The starting design is a 94-residue minibinder that lays a four-stranded sheet against a largely helical face of its target, an ABM domain-containing protein.

Target sequence: MTATNASSGPGFAVLYRWRLHSGSESAFIEAWSKVSGLLRSERGSLGSRLHRGADGLWYSYAQWPSAEARDVAFALGSVDPVASAQMAKAVSERFPEIVLDPVADFMLPMGADGS

Starting design: SEELTEEEREELEEELEEILEEILEEIIEELEEKGELENTLIEVSVLLEDENGRYYFLGLGYFDGDGDAYYVSRNILGIEPIKIYIIVHIYKVN

A model of the two together, with the target as the first chain:
């Protein structure tokens, strides 16, 4: 059972996808960073990373202890409504989330001084 | 059954969108009557509960007085909800 071998990692992983309005990239990054930081500190998120894809889309990979933990966290409302609205305002097109089942992890760990 | 067909999923999503639009229209009209729509953010969320008491978050809609917002949606394939909760948060923004 691969879930047992991945038990040290997240139970739920998801990929969010967006197209942004031209020129809104810095505002999106700033707002996304505020929301994502608060999700991690206050709502049980295990972290996320934001990427600009070569296809022109933007991708956020996010990890949670479980799908239910993420769903309950979002149902509590925005951690920063102003930042959430700024993210939304930057987006010209949204796409369905892609749920990912963690199977194996060979990423290099970021050190304690990850800085 | 446990799984929705693609057709059933599309029908459910359309019904939810219609319900959300009606609720949002009522909220916007009330805020307009009070002169409160400017500087207001409306967040609308959908939470589904299945027969086992498990919860699923479907999406969010955001609206403000300065511009349009959008819904963030989730694929609901494989869920048979017995209850649907629509959660509305209304915030004043500076």
């Amino acid at each position: 059972m691969t879930a047992t071998n991945a038990s040290s990692g997240p139970g739920f992983a998801v990929l969010y996808r967006w197209r942004l309005h031209s020129g809104s990239e810095s505002a999106f990054i700033e707002a996304w960073s505020k929301v994502s930081g608060l999700l991690r500190s206050e709502r049980g998120s295990l972290g996320s990373r934001l990427h600009r894809g070569a296809d022109g889309l933007w991708y956020s990979y996010a990890q949670w202890p479980s799908a239910e933990a993420r769903d309950v966290a979002f149902a509590l409302g925005s951690v920063d409504p102003v930042a959430s609205a700024q993210m939304a305002k930057a987006v010209s097109e949204r796409f369905p989330e892609i749920v990912l089942d963690p199977v194996a992890d060979f990423m290099l760990p970021m050190g304690a001084d990850g800085s | 059954s446990e799984e929705l067909t693609e057709e059933e999923r599309e029908e459910l999503e359309e019904e939810l969108e219609e319900i959300l639009e009606e609720i949002l229209e009522e909220i916007i009209e009330e805020l307009e009557e009070k002169g409160e729509l400017e500087n207001t953010l409306i967040e609308v969320s959908v939470l589904l509960e299945d027969e086992n008491g498990r919860y699923y978050f479907l999406g969010l809609g955001y609206f403000d007085g300065d511009g349009d917002a959008y819904y963030v949606s989730r694929n609901i394939l494989g869920i048979e909800p017995i209850k649907i909760y629509i959660i509305v948060h209304i915030y004043k923004v500076n």

All structures and effects described here are computed predictions, plausible but untested by experiment.

Binder F57 rests on target D71, F74 and A75, while binder L41, Y62, Y91 and V93 cover the target helix around P81 to A85. Between these patches, binder E43 hydrogen-bonds to the backbone of target S78. On the third strand, binder Y70 lies against target A88 and R94, and binder R74 forms a salt bridge with target E97. Each trial mutates the parent, meaning the best binder so far.

## Trial 1

It would seem that Y to G at position 56, F to N at 57 and Y to I at 71 leave predicted affinity about where it was. The smaller N57 still meets target D71 but loses F74 and A75. The binder shifts, bringing its V72 and S73 onto target F74, which may compensate. The parent is retained.

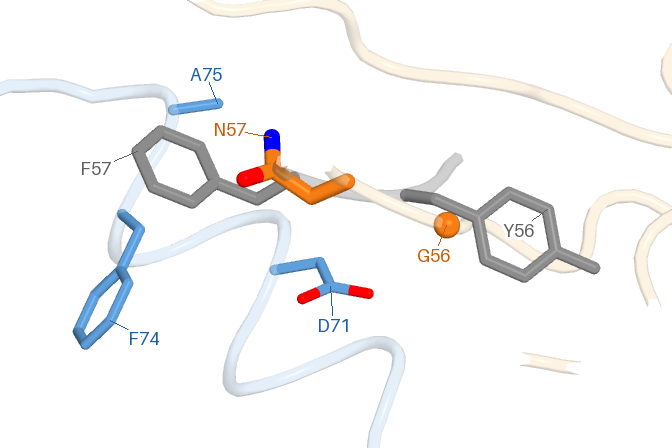
F to N at 57 and Y to G at 56 near target D71, F74 and A75, with old side chains gray, new ones orange and target residues blue. The close-ups each come from a single predicted structure, whose polar contacts are dashed; the discussion ignores those that don't recur across predictions.

## Trial 2

For Y to N at position 56, Y to M at 62 and Y to V at 91, the computed verdict is a loss. The parent's Y62 and Y91 lie against target S84 and P81, so losing their rings may matter, but the variant cannot be placed reliably.

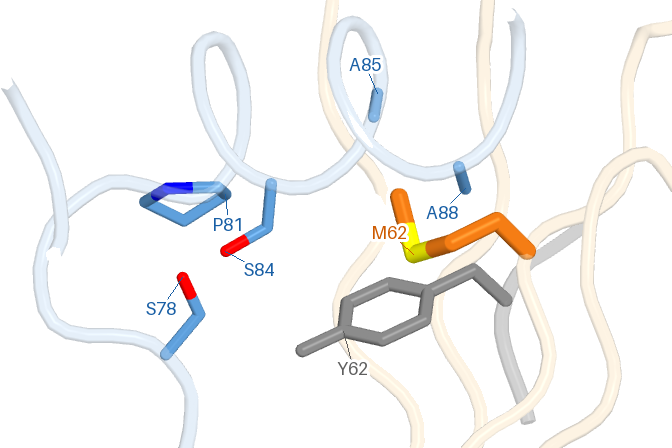
Y to M at 62 near target P81, S84 and A85.

## Trial 3

With Y to G at position 55, R to W at 74 and Y to I at 91, modelled binding comes out weaker than the parent's. No dependable pose emerges. Tryptophan cannot keep the salt bridge to target E97, though the other mutations may share the cost.

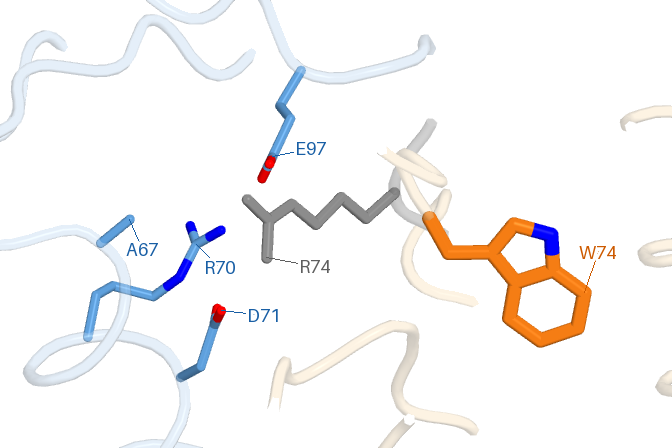
R to W at 74, overlaid on the parent's pose, near target R70 and E97.

## Trial 4

As for F to Y at position 63, D to N at 68 and A to S at 69, this variant is predicted to bind far more tightly. In a shifted pose, Y63 meets target A85 and N68 meets target A88, where neither predecessor had a lasting contact; S69 makes none. Binder Y91 gains target S78 and binder V93 gains target A85, while binder E43 loses its hydrogen bond. No single mutation can be credited, and all three enter the parent.

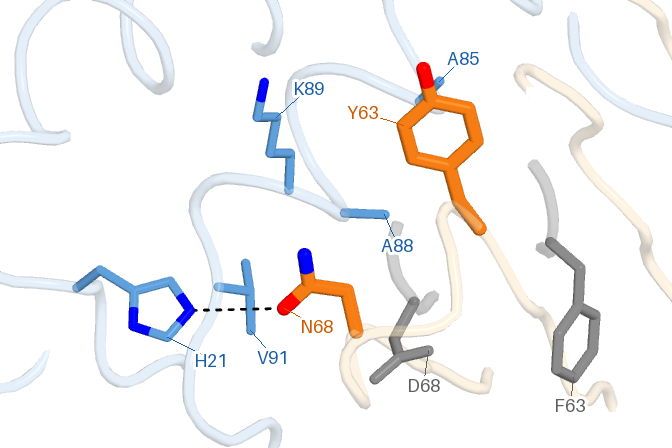
F to Y at 63 and D to N at 68 near target A85, A88 and K89.

## Trial 5

G to F at position 59 appears to leave predicted affinity far lower. G59 has no persistent target contact, and the variant has no trustworthy pose. A bulky ring here may keep the sheet from settling against the target.

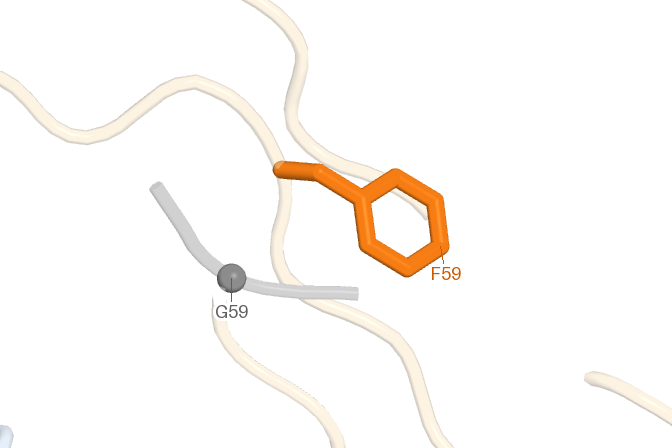
G to F at 59, with no target residue near enough to draw.

## Trial 6

The prediction for G to I at position 67, R to P at 74 and I to N at 87 is a large loss. In the parent, R74 touches target A67 and E97, and I87 covers target A75. Polar asparagine may suit that methyl group poorly, but the variant's placement is uncertain.

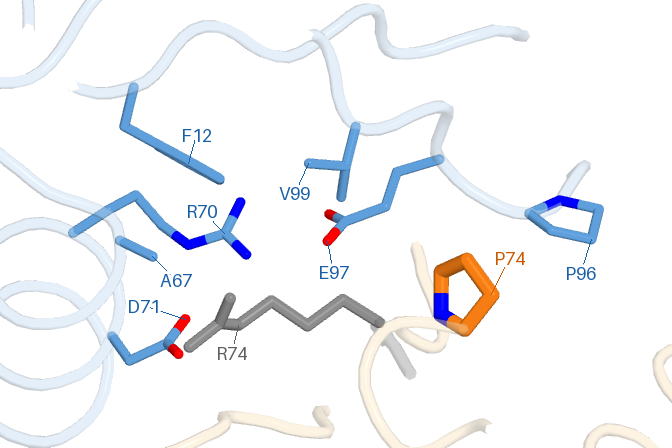
R to P at 74 near target A67, R70 and E97.

## Trial 7

With Y to R at position 71, I to V at 87 and H to F at 89, computed binding is far weaker. The parent's I87 and H89 sit against target A75 and G77. Such small residues may demand a close fit, although there is no reliable pose to confirm it.

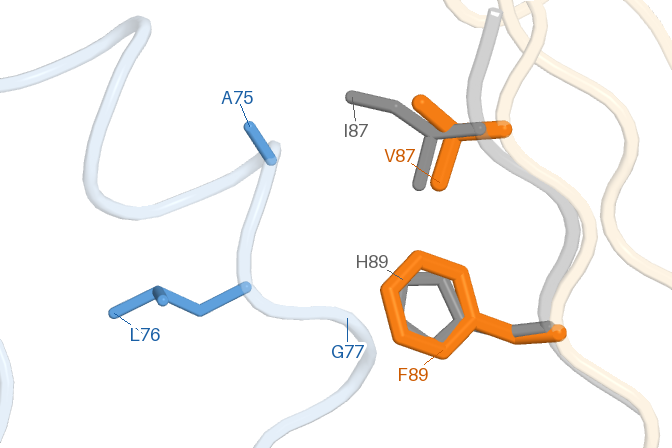
H to F at 89 and I to V at 87 near target A75, L76 and G77.

## Trial 8

Given Y to S at position 56, the binder is expected to hold the target more tightly. Both residues only graze target D71, so direct contact does not explain the gain. Binder S73 now rests on target F74, suggesting an indirect effect. S56 is carried forward.

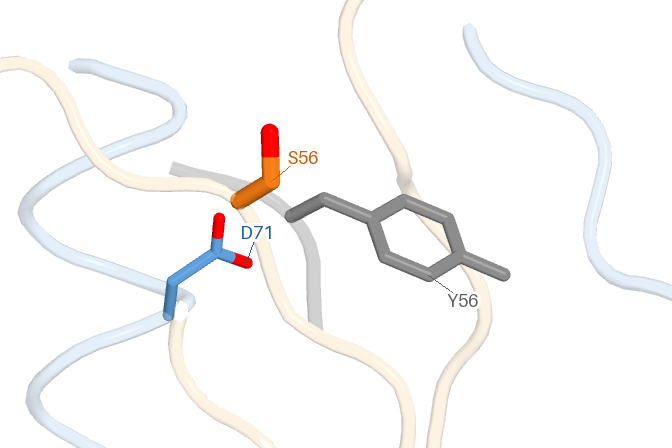
Y to S at 56 near target D71.

## Trial 9

It would seem that F to G at position 57, G to F at 59 and R to P at 74 leave modelled affinity far lower. G57 gives up the ring that covers target D71, F74 and A75, and F59 finds no steady partner. P74 loses the backbone hydrogen bond that the parent now makes to target E97.

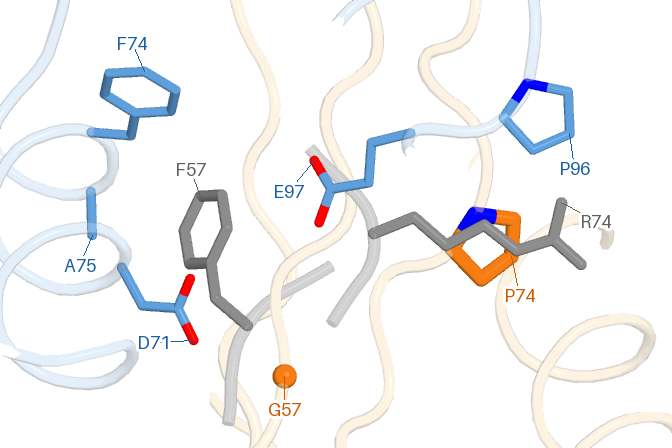
F to G at 57 and R to P at 74 near target F74, A75 and E97.

## Trial 10

For K to E at position 34, Y to F at 55 and L to R at 77, the computed verdict is a gain. R77 forms a salt bridge with target E68, where leucine had no stable contact. F55 keeps the packing on target E68 and V72 and adds a backbone hydrogen bond to that glutamate. Position 34 stays off the interface. Better engagement of this acidic patch plausibly helps, and all three mutations join the parent.

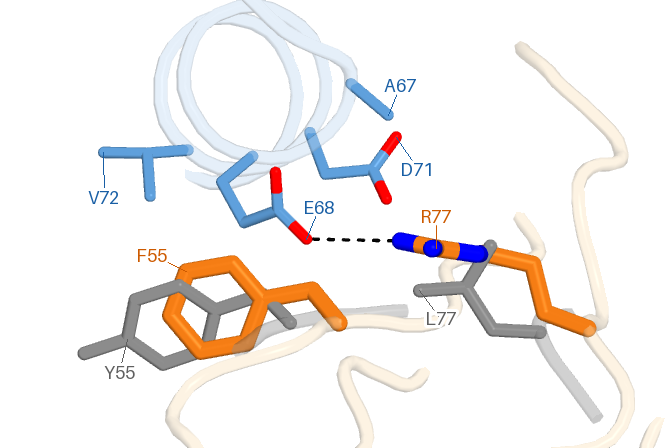
Y to F at 55 and L to R at 77 near target E68 and V72.

## Trial 11

With G to I at position 67, predicted binding comes out weaker. Neither loop residue holds a target contact, yet binder F55 loses its hydrogen bond to target E68 and binder Y70 leaves target A88. A less flexible loop may alter how the sheet sits.

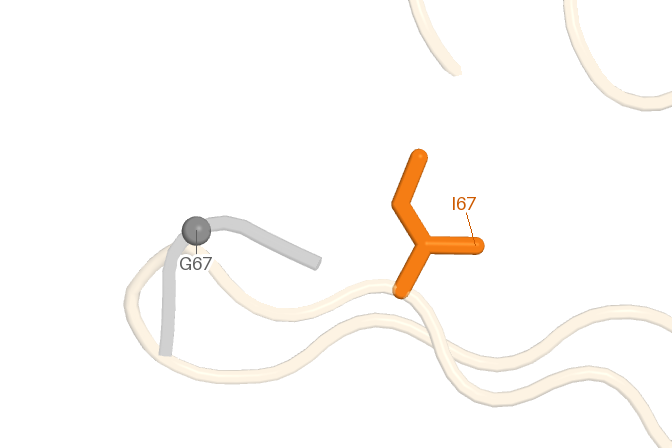
G to I at 67, with the parent overlaid on the new pose and no target residue in range.

## Trial 12

As for R to P at position 74 alone, the binder is predicted to hold more loosely. Proline still touches target E97, but the backbone hydrogen bond disappears, and binder S73 loses its contacts with target F74 and E97. Lacking an amide hydrogen, proline may disturb this strand, at a cost that new contacts from binder R77 do not appear to cover.

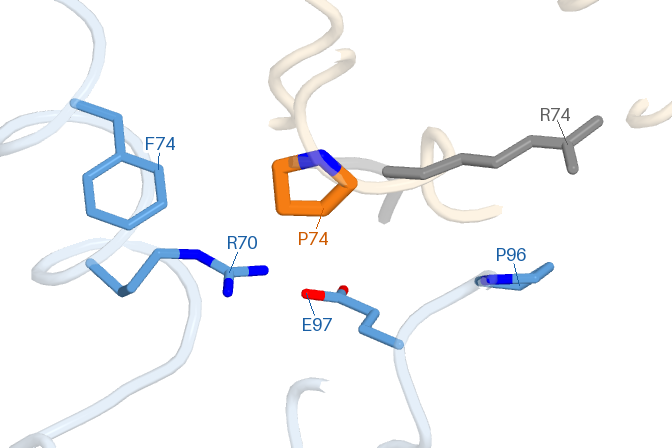
R to P at 74 near target R70, F74 and E97.

## Trial 13

Together, G to F at position 59, G to I at 67 and R to P at 74 appear to leave computed affinity far lower. F59 merely brushes target R94, I67 makes no lasting contact, and P74 loses target E97. Binder F55 also leaves target V72. The size of the loss resembles that of F59 alone.

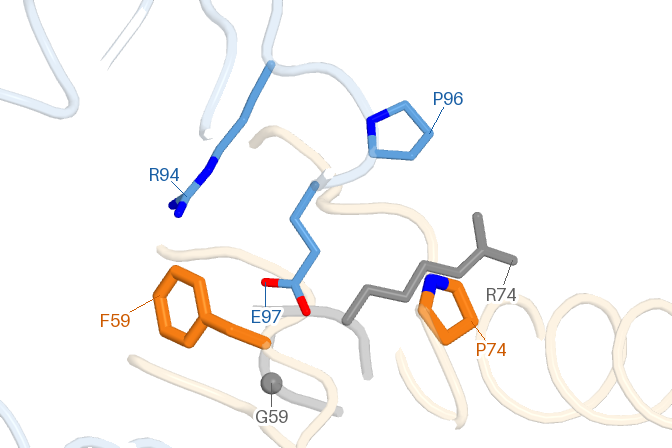
R to P at 74 and G to F at 59 near target R94, P96 and E97.

## Trial 14

The prediction for G to S at position 53, R to I at 54 and F to K at 57 is a large loss. The parent's G53 and R54 only skim target E68, and the variant finds no convincing pose. A charge at 57 may suit nonpolar target F74 and A75 poorly, but losing the ring was tolerated in trial 1, so the cause remains open.

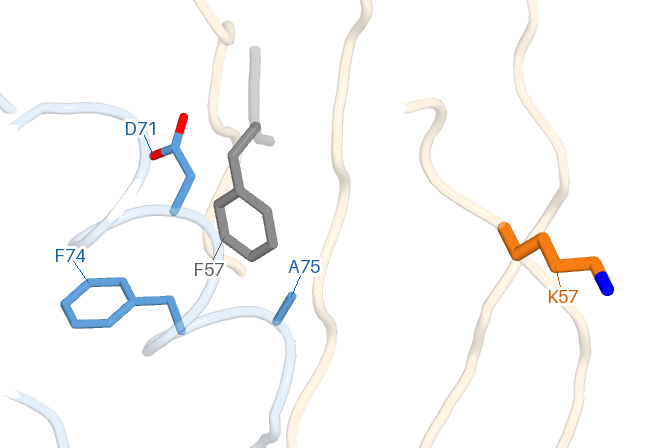
F to K at 57, overlaid on the parent's pose, near target D71, F74 and A75.

## Trial 15

With G to E at position 61, G to I at 67 and R to P at 74, modelled binding comes out about equal to the parent's. E61 just reaches target S84, P74 trades target E97 for F12 and A67, and binder E43 returns to target G77 and S78. Since I67 and P74 each hurt alone, this rearrangement may offset their costs. The parent stands.

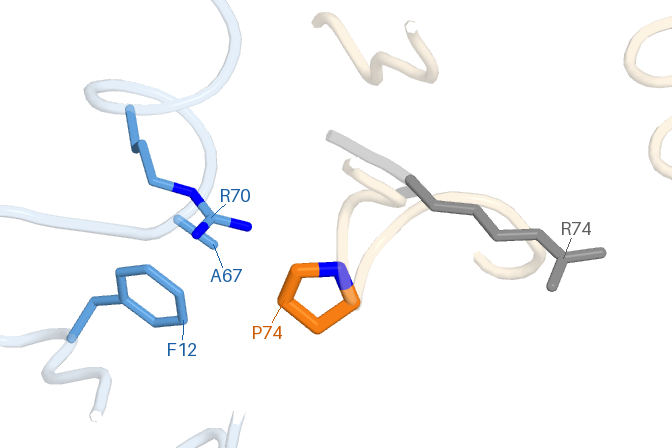
R to P at 74 near target F12, A67 and R70, with the parent overlaid on the new pose.

## Trial 16

Given E to R at position 49, S to H at 73 and V to E at 93, the binder is expected to hold far more loosely. The parent's S73 hydrogen-bonds to target R70 and E97, and its V93 covers target P81, V82 and A85. Histidine may crowd the first site and glutamate may suit the nonpolar second poorly, though the new pose is unresolved.

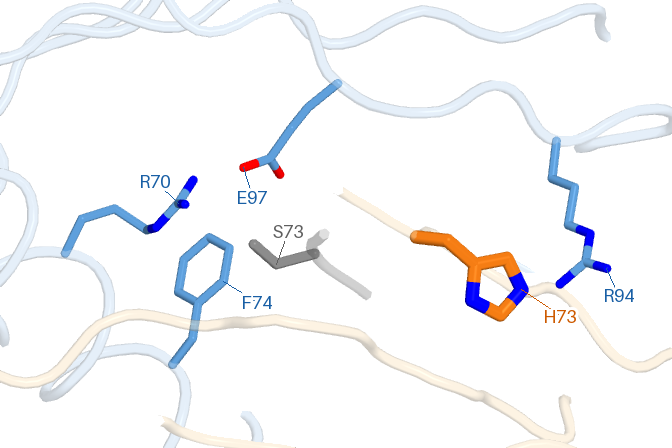
S to H at 73, overlaid on the parent's pose, near target R70, F74 and E97.

## Trial 17

It would seem that F to Y at position 55, Y to F at 63 and D to G at 66 leave predicted affinity essentially unchanged. Y55 loses the backbone hydrogen bond but still covers target E68 and V72, while F63 keeps target A85 and adds K89. Either ring apparently serves at both positions, and the parent is kept.

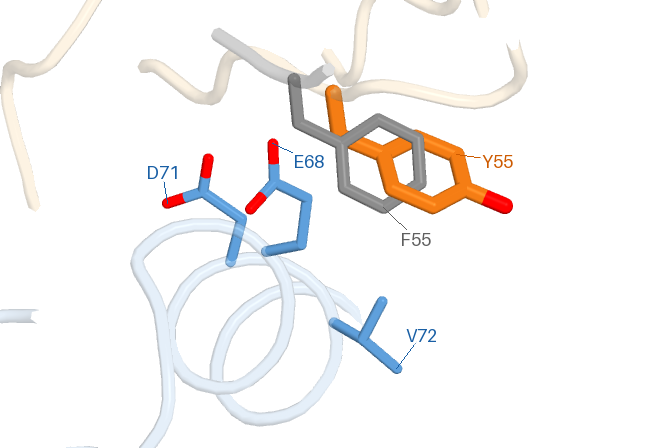
F to Y at 55 near target E68, D71 and V72.

## Trial 18

For Y to P at position 70, R to P at 74 and I to L at 87, the computed verdict is a large loss. P70 abandons target A88 and R94, and P74 loses target E97, whereas L87 still meets target A75. Two prolines in one strand probably distort it.

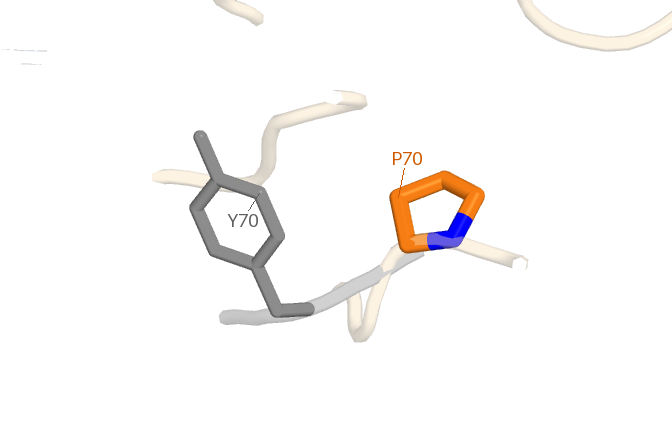
Y to P at 70, with the parent overlaid on the new pose and no target residue in range.

## Trial 19

With G to F at position 59 on the present parent, predicted binding comes out far weaker. As in trial 5, no credible pose results, which supports the inference that glycine matters here for the room it leaves.

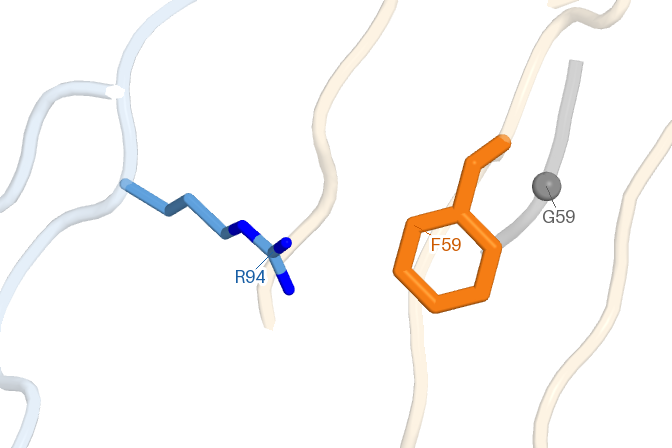
G to F at 59 near target R94.

## What the target favors

The best design is that of trial 10, predicted to bind far more strongly than the start. It carries E34, F55, S56, Y63, N68, S69 and R77.

Final design: SEELTEEEREELEEELEEILEEILEEIIEELEEEGELENTLIEVSVLLEDENGRFSFLGLGYYDGDGNSYYVSRNIRGIEPIKIYIIVHIYKVN

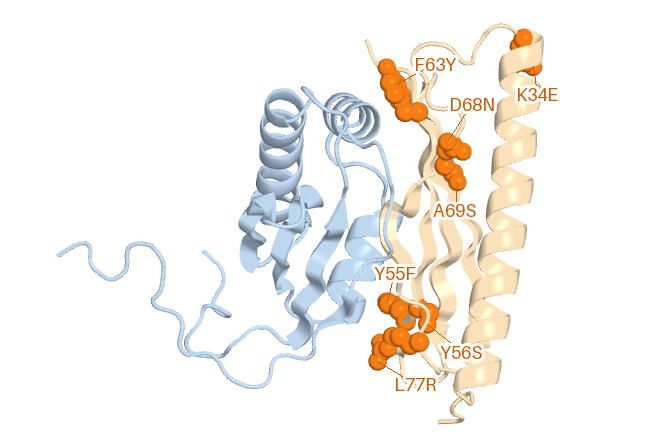
The final complex, with the target pale blue, the binder pale orange and side chains that differ from the start as orange spheres.

The predictions favor a sheet that presents aromatic rings to the target's helices: binder position 55 on target E68 and V72, 57 on target F74 and A75, 63 on target A85, and 70 on target A88 and R94. Nonpolar binder I87 and V93 cover small target side chains, while binder H89 and Y91 hydrogen-bond to the backbone of target L76 and S78. For the charged patches, the favored design offers arginine at 77 to target E68, a small polar serine at 73 to target R70 and E97, and a backbone hydrogen bond at 74 to target E97. Most of these preferences rest on contacts and grouped mutations.

Single mutations give firmer predictions, favoring serine over tyrosine at 56 and glycine over phenylalanine at 59. Isoleucine at 67 and proline in the third strand are generally best avoided, although a rearranged interface can sometimes absorb them.